# Editing a minibinder against a Lactobacillus IrrE N-terminal-like domain-containing protein

Target sequence: MNNTTKYLFNFAYDNQISIILDKKINVPFSDPKRRLVVINNYEPFPLAHEIAHILNDDPGILYFTQSKSSIEGGANKLAVKLLAEYYFDELDPELYNIDTFIRYYHIPTYLRDYCFDVIKWSKN

Starting binder: SEAEEKFERLIRKLKSENPETFRRYADMPEVAFAYLKKQNASDALFRGLSDEQDDEYFRIFKEVLKRVAAQ

Computed backbone of the complex, before any changes:
């Protein structure tokens, strides 16, 4: 288990989020009401994504009043923020490389512009 | 109740169509409930639940899961 995944497990513990590993399922899932995350591997981005559902408090009512793609997009954006906060922590801004960050975490490439915005924001 | 009958139908469908997943989750009702909600997100049963309704449905779900698992 890599250091980012250990960080996310500690982050979840500190936020009263339960994580269960089930290698037999095809797709991770979560229940924000019960603050439960179920993952099928130790990859950081899928885990951050499911934690993001808990932090966004994505209830079933949002599914029926908002598009499913909007809810998943919000979880992806928060997942990128969580990973960026860890990855770029105390790193010299001159060394920031968005493509390295994306490749390292296997972030979906359609999120590239958002990753750029998040990294630029974190330079504060 | 309608919720009880619906949960029995969904749990028995899971047991028949994916018995390995049913066996893994039969004694983990929080996981089983989350799994079924994910699989049936468009179902009217899960649409627009308040926190209180979700809690009541989870209680009913646990009872049905225990009953089906004992069979």
């Amino acid at each position: 288990m890599n250091n980012t995944t250990k960080y996310l497990f500690n982050f979840a513990y500190d936020n009263q989020i339960s994580i269960i590993l089930d290698k037999k399922i095809n797709v991770p899932f979560s229940d924000p009401k019960r603050r439960l995350v179920v993952i099928n591997n130790y990859e950081p981005f899928p885990l951050a994504h499911e934690i993001a559902h808990i932090l966004n408090d994505d209830p079933g009512i949002l599914y029926f009043t908002q598009s499913k793609s909007s809810i998943e997009g919000g979880a992806n954006k928060l997942a990128v923020k969580l990973l960026a906060e860890y990855y770029f922590d105390e790193l010299d801004p001159e060394l920031y490389n968005i493509d390295t960050f994306i490749r390292y975490y296997h972030i979906p490439t359609y999120l590239r512009d958002y990753c750029f915005d998040v990294i630029k924001w974190s330079k504060n | 109740s309608e919720a009880e009958e619906k949960f029995e139908r969904l749990i028995r469908k899971l047991k028949s169509e994916n018995p390995e997943t049913f066996r893994r989750y039969a004694d983990m009702p929080e996981v089983a409930f989350a799994y079924l909600k994910k699989q049936n997100a468009s179902d009217a049963l899960f649409r627009g639940l308040s926190d209180e309704q979700d809690d009541e449905y989870f209680r009913i779900f646990k009872e049905v899961l225990k009953r089906v698992a004992a069979q």

All structures and binding outcomes here are predictions, untested by experiment.

## Val31Met/Lys38Glu/Arg47Met/Gly48Leu

Binder Val31 and Lys38 rest on target Phe29, while in a binder loop Arg47 lies against target Phe64 and Gly48 grazes target Ile61 and Phe64. Computed binding goes down sharply, so the starting design remains the parent sequence. The mutant has no reliable placement, and the responsible edit cannot be identified.

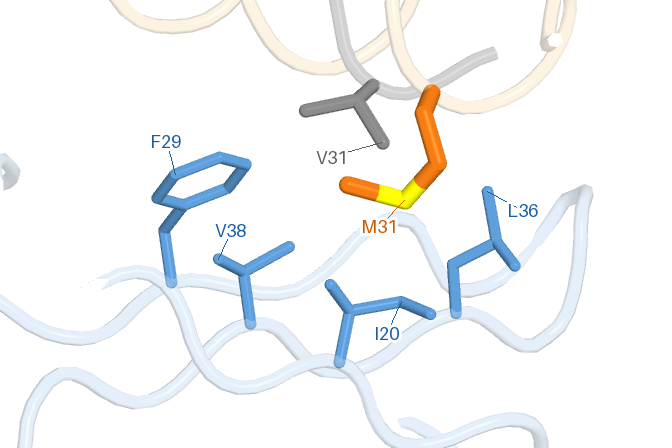
Val31Met near target Ile20, Phe29, Leu36 and Val38, with the old side chain gray, the new one orange and target residues blue. Here and below, any dashes link polar atoms that lie close in one sampled model; the text goes by what most predictions agree on, which may be fewer bonds.

## Tyr25Ile/Asp54Tyr

Binder Tyr25, in helix 2, hydrogen-bonds to target Asp22 and touches target Phe29. Asp54, in helix 4, lies against target Lys33 and forms a salt bridge with target Arg34. Predicted affinity falls steeply, and the docking becomes uncertain. Removing both a hydroxyl and a negative charge probably weakens two polar anchors.

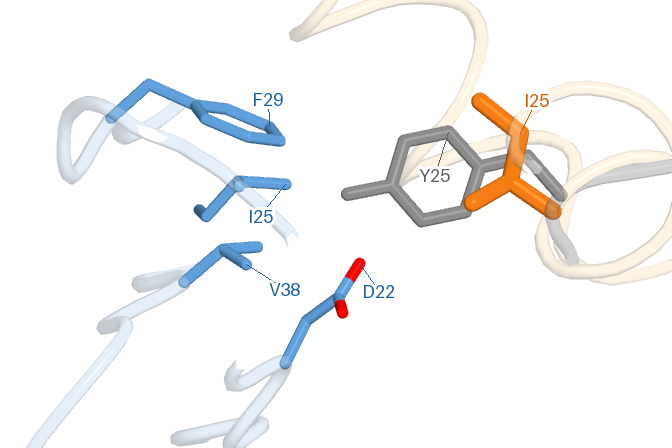
Tyr25Ile overlaid on the parent pose, near target Asp22 and Phe29.

## Phe33Tyr/Tyr35Leu

In binder helix 3, Phe33 leans on target Arg34 and Tyr35 on target Phe29. This mutant is a much poorer predicted binder, with no dependable pose. The added hydroxyl may fit badly, or leucine may be a weak substitute for a flat ring.

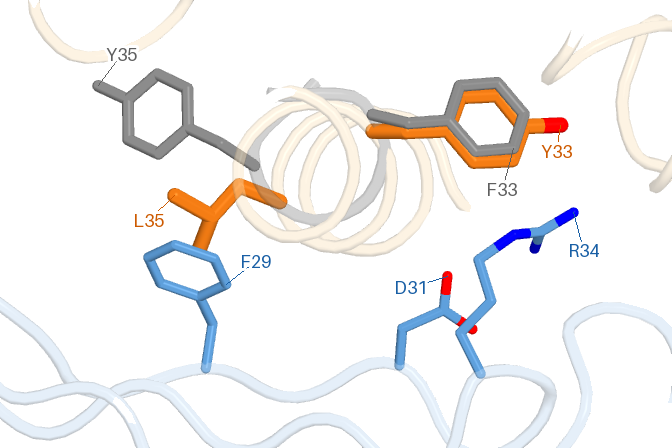
Phe33Tyr/Tyr35Leu overlaid on the parent pose, near target Phe29 and Arg34.

## Arg24His/Tyr35Val

Binder Arg24, in helix 2, pairs with target Asp22 and touches target Lys24, while Tyr35 meets target Phe29. The modelled interface deteriorates badly, leaving the binder's position unresolved. Short, mostly neutral histidine is unlikely to keep the salt bridge, and valine offers no ring.

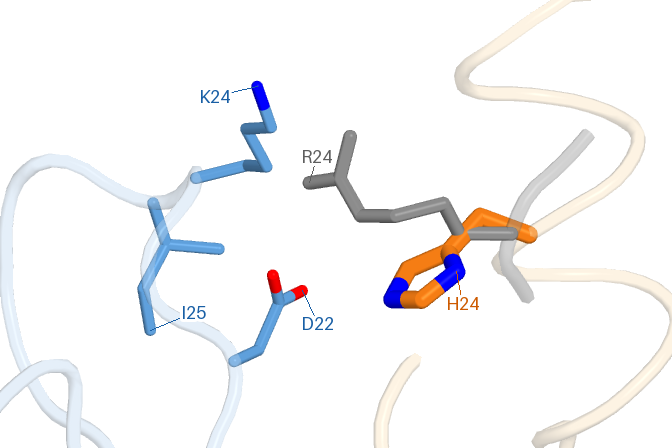
Arg24His overlaid on the parent pose, near target Asp22 and Lys24.

## Phe33Ser/Ser42Val

Binder Phe33 contacts target Arg34, and the loop residue Ser42 just reaches target Phe64. Computed binding goes down a long way. Neither new residue holds a contact, and binder Asp55 loses its salt bridge to target Arg34. Binder Val31 gains target Leu36 and binder Asp51 pairs with target Lys33, but these apparently cannot replace the lost grip on the arginine.

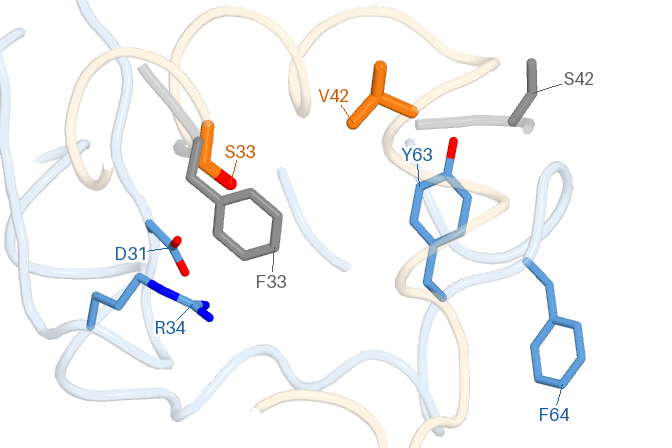
Phe33Ser/Ser42Val with target Asp31, Arg34, Tyr63 and Phe64.

## Val31Thr/Phe58Tyr

Binder Val31 touches target Phe29, and Phe58, in helix 4, lies against target Arg34. The result is a far poorer predicted binder, in a shifted pose. Tyr58 keeps its contact, but Thr31 only skims target Ile20, Phe29, Leu36 and Val38. Binder Met28 gains target Ile20, while binder Arg24 and Tyr25 lose some packing. A hydroxyl may be unwelcome on this hydrophobic patch.

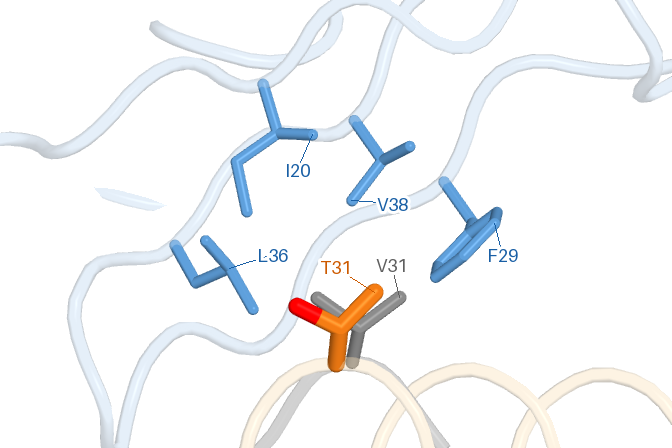
Val31Thr near target Ile20, Phe29, Leu36 and Val38.

## Lys38Trp/Asp54Tyr

Binder Lys38 rests on target Phe29, and Asp54 engages target Lys33 and Arg34. Predicted affinity falls heavily, and no convincing complex emerges. Tryptophan may crowd helix 3, although losing the Asp54 charge could be enough alone.

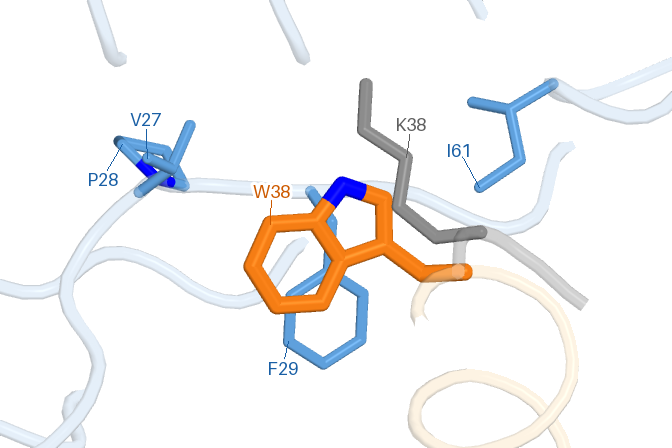
Lys38Trp near target Val27, Pro28, Phe29 and Ile61.

## Tyr25Phe/Lys37Gln

Binder Tyr25 hydrogen-bonds to target Asp22. Lys37, in helix 3, pairs with target Asp31 but sits near the like-charged target Arg34. The modelled interface deteriorates greatly. Phe25 only brushes target Asp22 and Ile25, and Gln37 target Asp31 and Ile61. Binder Arg47 also leaves target Phe64, and binder Asp55 its bridge to target Arg34. The lost polar bonds seem to outweigh any relief from repulsion.

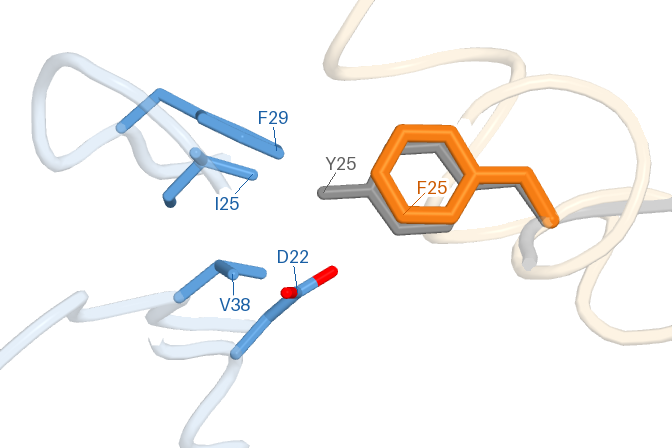
Tyr25Phe near target Asp22, Ile25 and Phe29.

## Ser42Asp/Arg47Leu/Leu49Met/Glu63Thr

In the binder loop, Ser42 grazes target Phe64 and Arg47 lies against it. Neither Leu49 nor Glu63, in helix 4, has a lasting target contact. Computed binding goes up, and this mutant becomes the parent sequence.

The Met49 backbone hydrogen-bonds to target Tyr63, Leu47 lightly touches target Ile61 and Leu62, and binder Val31 now meets target Leu36. Asp42 and Thr63 make no stable contact. The loop may settle better against this hydrophobic stretch, but no single edit can be credited.

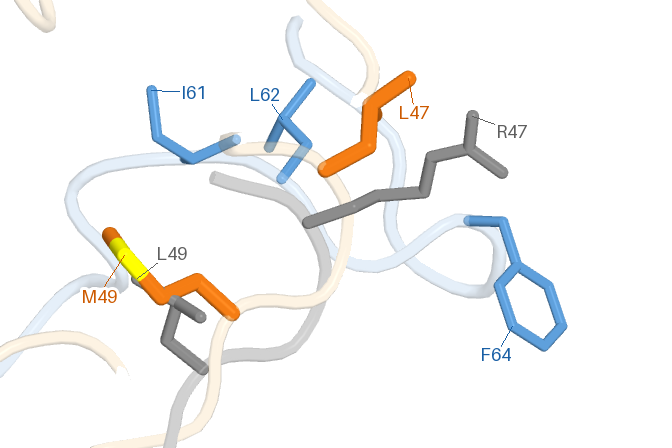
Arg47Leu/Leu49Met near target Ile61, Leu62 and Phe64.

## Arg24Ala/Val31Asn/Phe33Leu/Phe58Ser

Binder Arg24 pairs with target Asp22, Val31 touches target Leu36, and Phe33 and Phe58 both contact target Arg34. Predicted affinity falls far below that of the parent sequence. No trustworthy pose remains, plausibly because a salt bridge, a hydrophobic contact and two rings are all removed together.

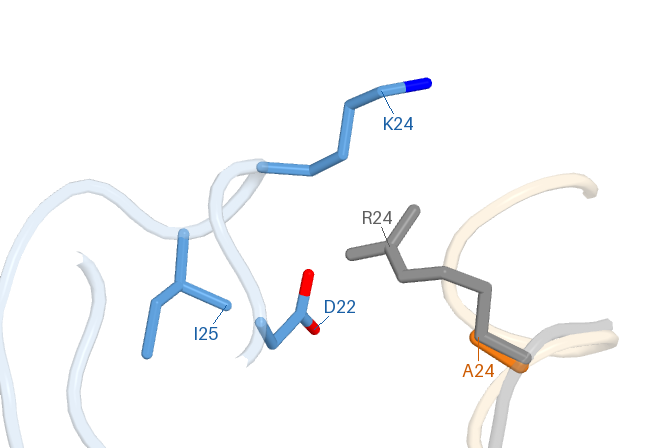
Arg24Ala overlaid on the parent pose, near target Asp22 and Lys24.

## Glu20Gln/Glu30Arg/Ala34Phe/Lys37Asn

Binder Glu20 has no regular target partner, and Glu30 skims target Arg34 and Leu36. Ala34 sits against target Phe29 and Asp31, and Lys37 pairs with that aspartate. The modelled interface deteriorates severely, and the binder's placement is unclear. Phenylalanine may not fit alanine's space, Arg30 may repel target Arg34, and asparagine cannot form a salt bridge.

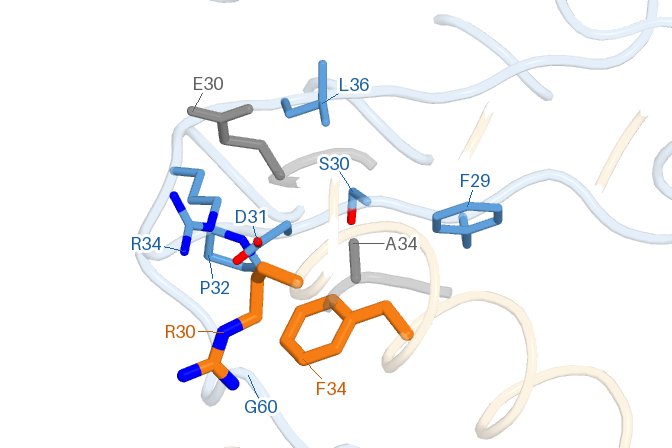
Glu30Arg/Ala34Phe near target Phe29, Asp31, Arg34 and Leu36.

## Asp55Asn/Phe58Met

Binder Asp55 pairs with target Lys33, and Phe58 leans on target Arg34. These edits give a much poorer predicted binder that docks unreliably. Similar size is apparently not enough when helix 4 loses both a charge and an aromatic face.

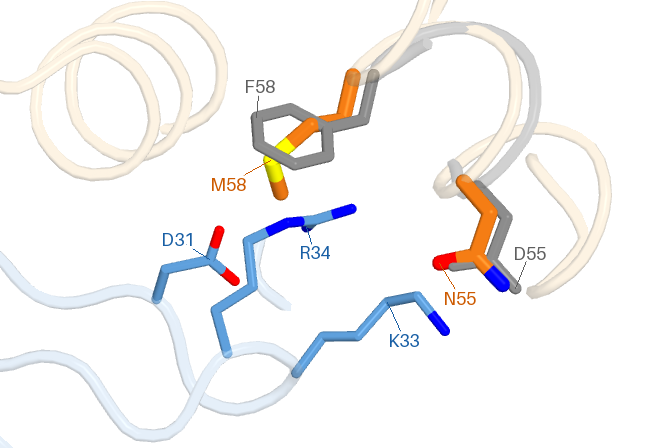
Asp55Asn/Phe58Met overlaid on the parent pose, near target Lys33 and Arg34.

## Val31Leu/Lys38Tyr/Phe46Val/Asp55Ser

Binder Val31, Lys38 and Phe46 touch target Leu36, Phe29 and Ile61, respectively, and Asp55 pairs with target Lys33. Computed binding goes down markedly.

The first three positions keep their partners, Leu31 adds target Ile20, and helix 3 gains other contacts. However, Ser55 holds nothing, and binder Arg24 and Tyr25 lose packing on target Asp22. Extra contact along helix 3 seemingly cannot offset losses on either side.

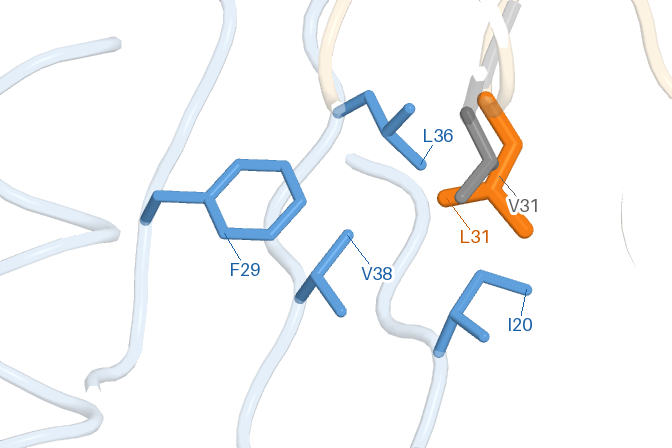
Val31Leu near target Ile20, Phe29, Leu36 and Val38.

## Ser50Thr/Phe58Asp

Binder Ser50, in the loop, has no consistent target contact, whereas Phe58 rests on target Arg34. Predicted affinity falls sharply. The pose moves, neither new residue engages the target, and even binder Tyr25 loses its hydrogen bond to target Asp22. Although aspartate could attract arginine, position 58 appears to need packing more than charge.

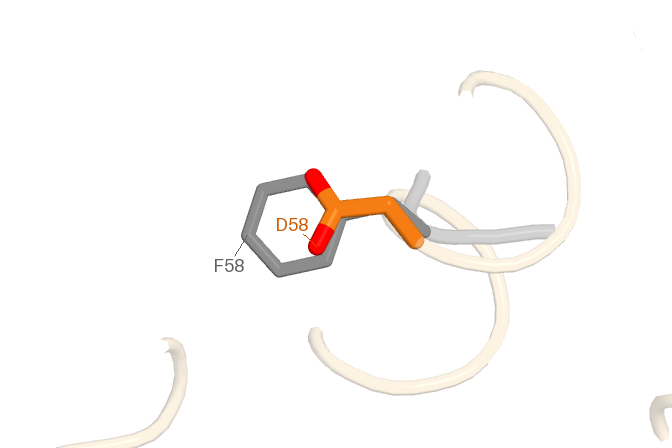
Phe58Asp with the old binder overlaid on the new pose, and no target residue close enough to draw.

## Arg24Lys/Tyr35Thr

Binder Arg24 forms a salt bridge with target Asp22, and Tyr35 contacts target Phe29. This mutant is a poorer predicted binder, though by less than the earlier losses. Binder Lys24 only grazes target Leu21 and Asp22, and Thr35 hardly reaches target Phe29. Binder Val31 gains target Ile20, but binder Tyr25 and Ala34 lose packing. Positive charge alone does not preserve the bridge, suggesting that arginine's reach and forked tip matter.

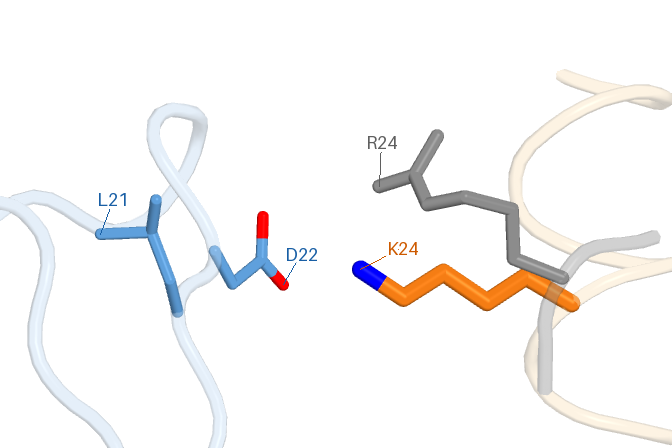
Arg24Lys near target Leu21 and Asp22, with the old binder overlaid on the new pose.

## Asp54Gly/Phe58Leu

Binder Asp54 and Phe58 both hold target Arg34, and Asp54 also touches target Lys33. The modelled interface deteriorates drastically, with no well-defined docking. The arginine loses a charge partner and a ring, and glycine may also loosen helix 4.

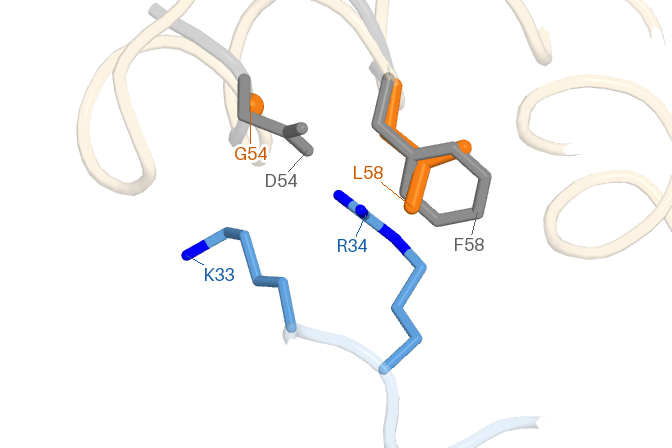
Asp54Gly/Phe58Leu overlaid on the parent pose, near target Lys33 and Arg34.

## Glu20Val/Arg24Leu

In binder helix 2, Glu20 makes no lasting target contact, while Arg24 engages target Asp22 and Lys24. Computed binding goes down steeply, and the pose is uncertain. The likelier cause is leucine's inability to pair with aspartate, though valine could also weaken the helix.

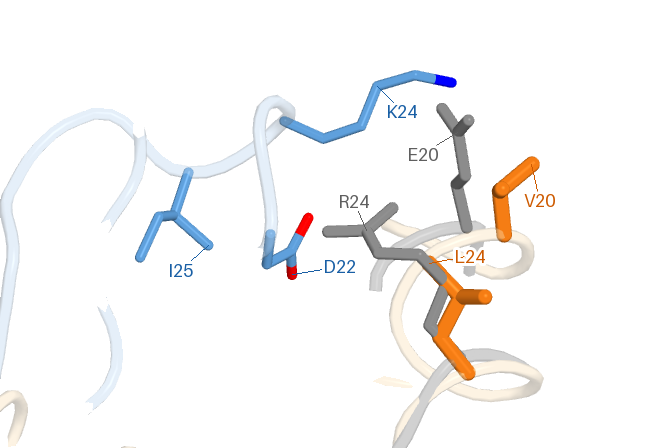
Glu20Val/Arg24Leu overlaid on the parent pose, near target Asp22 and Lys24.

## Lys38Val/Leu45Ile

Binder Lys38 lies on target Phe29, and the loop residue Leu45 has no steady partner on the target. Predicted affinity rises, making this the new parent sequence. Binder Val38 keeps the Phe29 contact, and Ile45 stays uninvolved. The contacts do not explain the gain, but a compact nonpolar side chain may suit the ring better than the charged or bulky ones tried at 38.

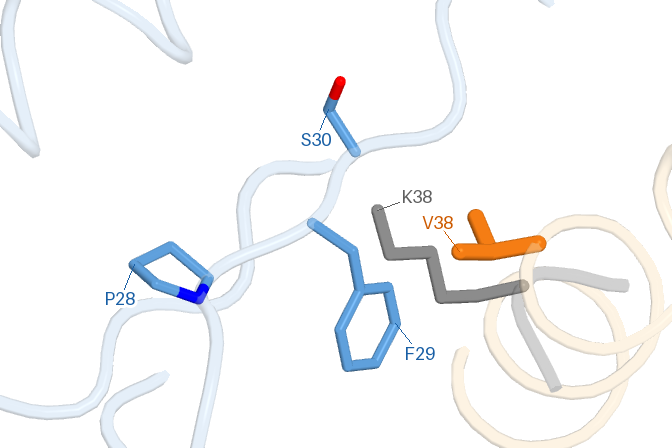
Lys38Val near target Pro28, Phe29 and Ser30.

## Asn18Ala/Tyr35His

Binder Asn18 sits in a loop without stable target contact, and Tyr35 rests on target Phe29. The modelled interface improves, and both edits are kept. His35 still meets target Phe29, and Ala18 gains no partner, so the cause is unclear. Histidine does retain a flat ring, unlike the leucine, valine and threonine tried here.

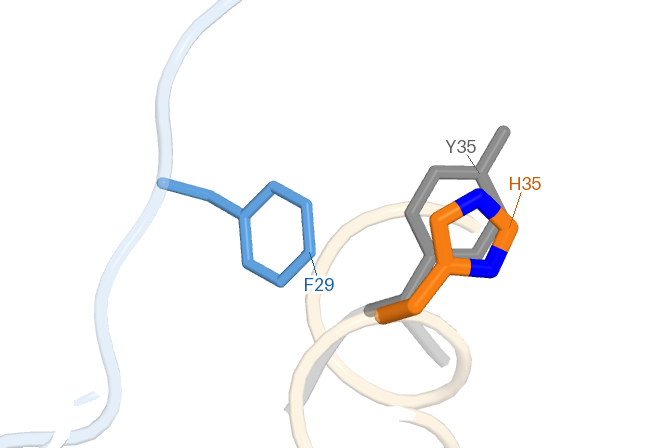
Tyr35His beside target Phe29.

## What the target wants from a binder

The best design carries Asn18Ala/Tyr35His/Lys38Val/Ser42Asp/Leu45Ile/Arg47Leu/Leu49Met/Glu63Thr. It is a far better predicted binder than the starting design, with a confidently modelled interface.

Final binder: SEAEEKFERLIRKLKSEAPETFRRYADMPEVAFAHLKVQNADDAIFLGMSDEQDDEYFRIFKTVLKRVAAQ

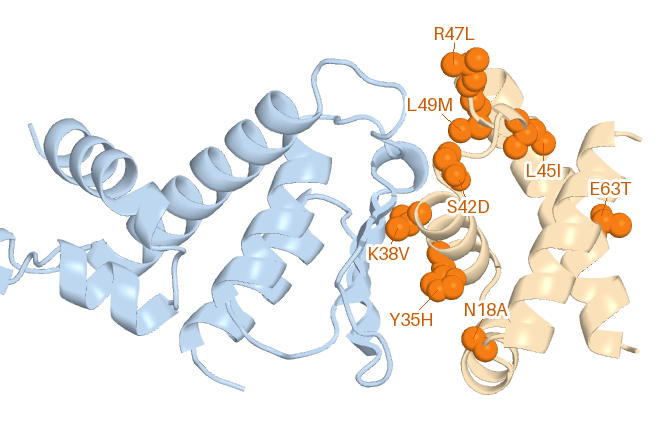
The final complex, with the target pale blue, the binder pale orange and side chains changed from the start as orange spheres.

Every mutant combines several edits, so preferences at single positions are inferences. The predictions favor keeping the polar anchors: binder Arg24 and Tyr25 on target Asp22, binder Lys37 on target Asp31, and binder Asp54 and Asp55 on target Lys33 and Arg34. They also favor phenylalanines at binder positions 33 and 58 against that arginine.

At the target's hydrophobic strands, the predictions favor compact side chains from helix 3: binder Val31 on target Leu36, and binder Ala34 and Val38 on target Phe29, joined by a ring such as His35. The binder loop tolerates more change, and in the final model its Asp42, Phe46 and Leu47 lie against target Tyr63, Ile61 and Phe64, respectively.

The models argue against neutralizing the salt bridges, removing the Tyr25 hydroxyl, replacing either phenylalanine at target Arg34, putting a polar residue at binder position 31, or adding bulk at 34 or 38.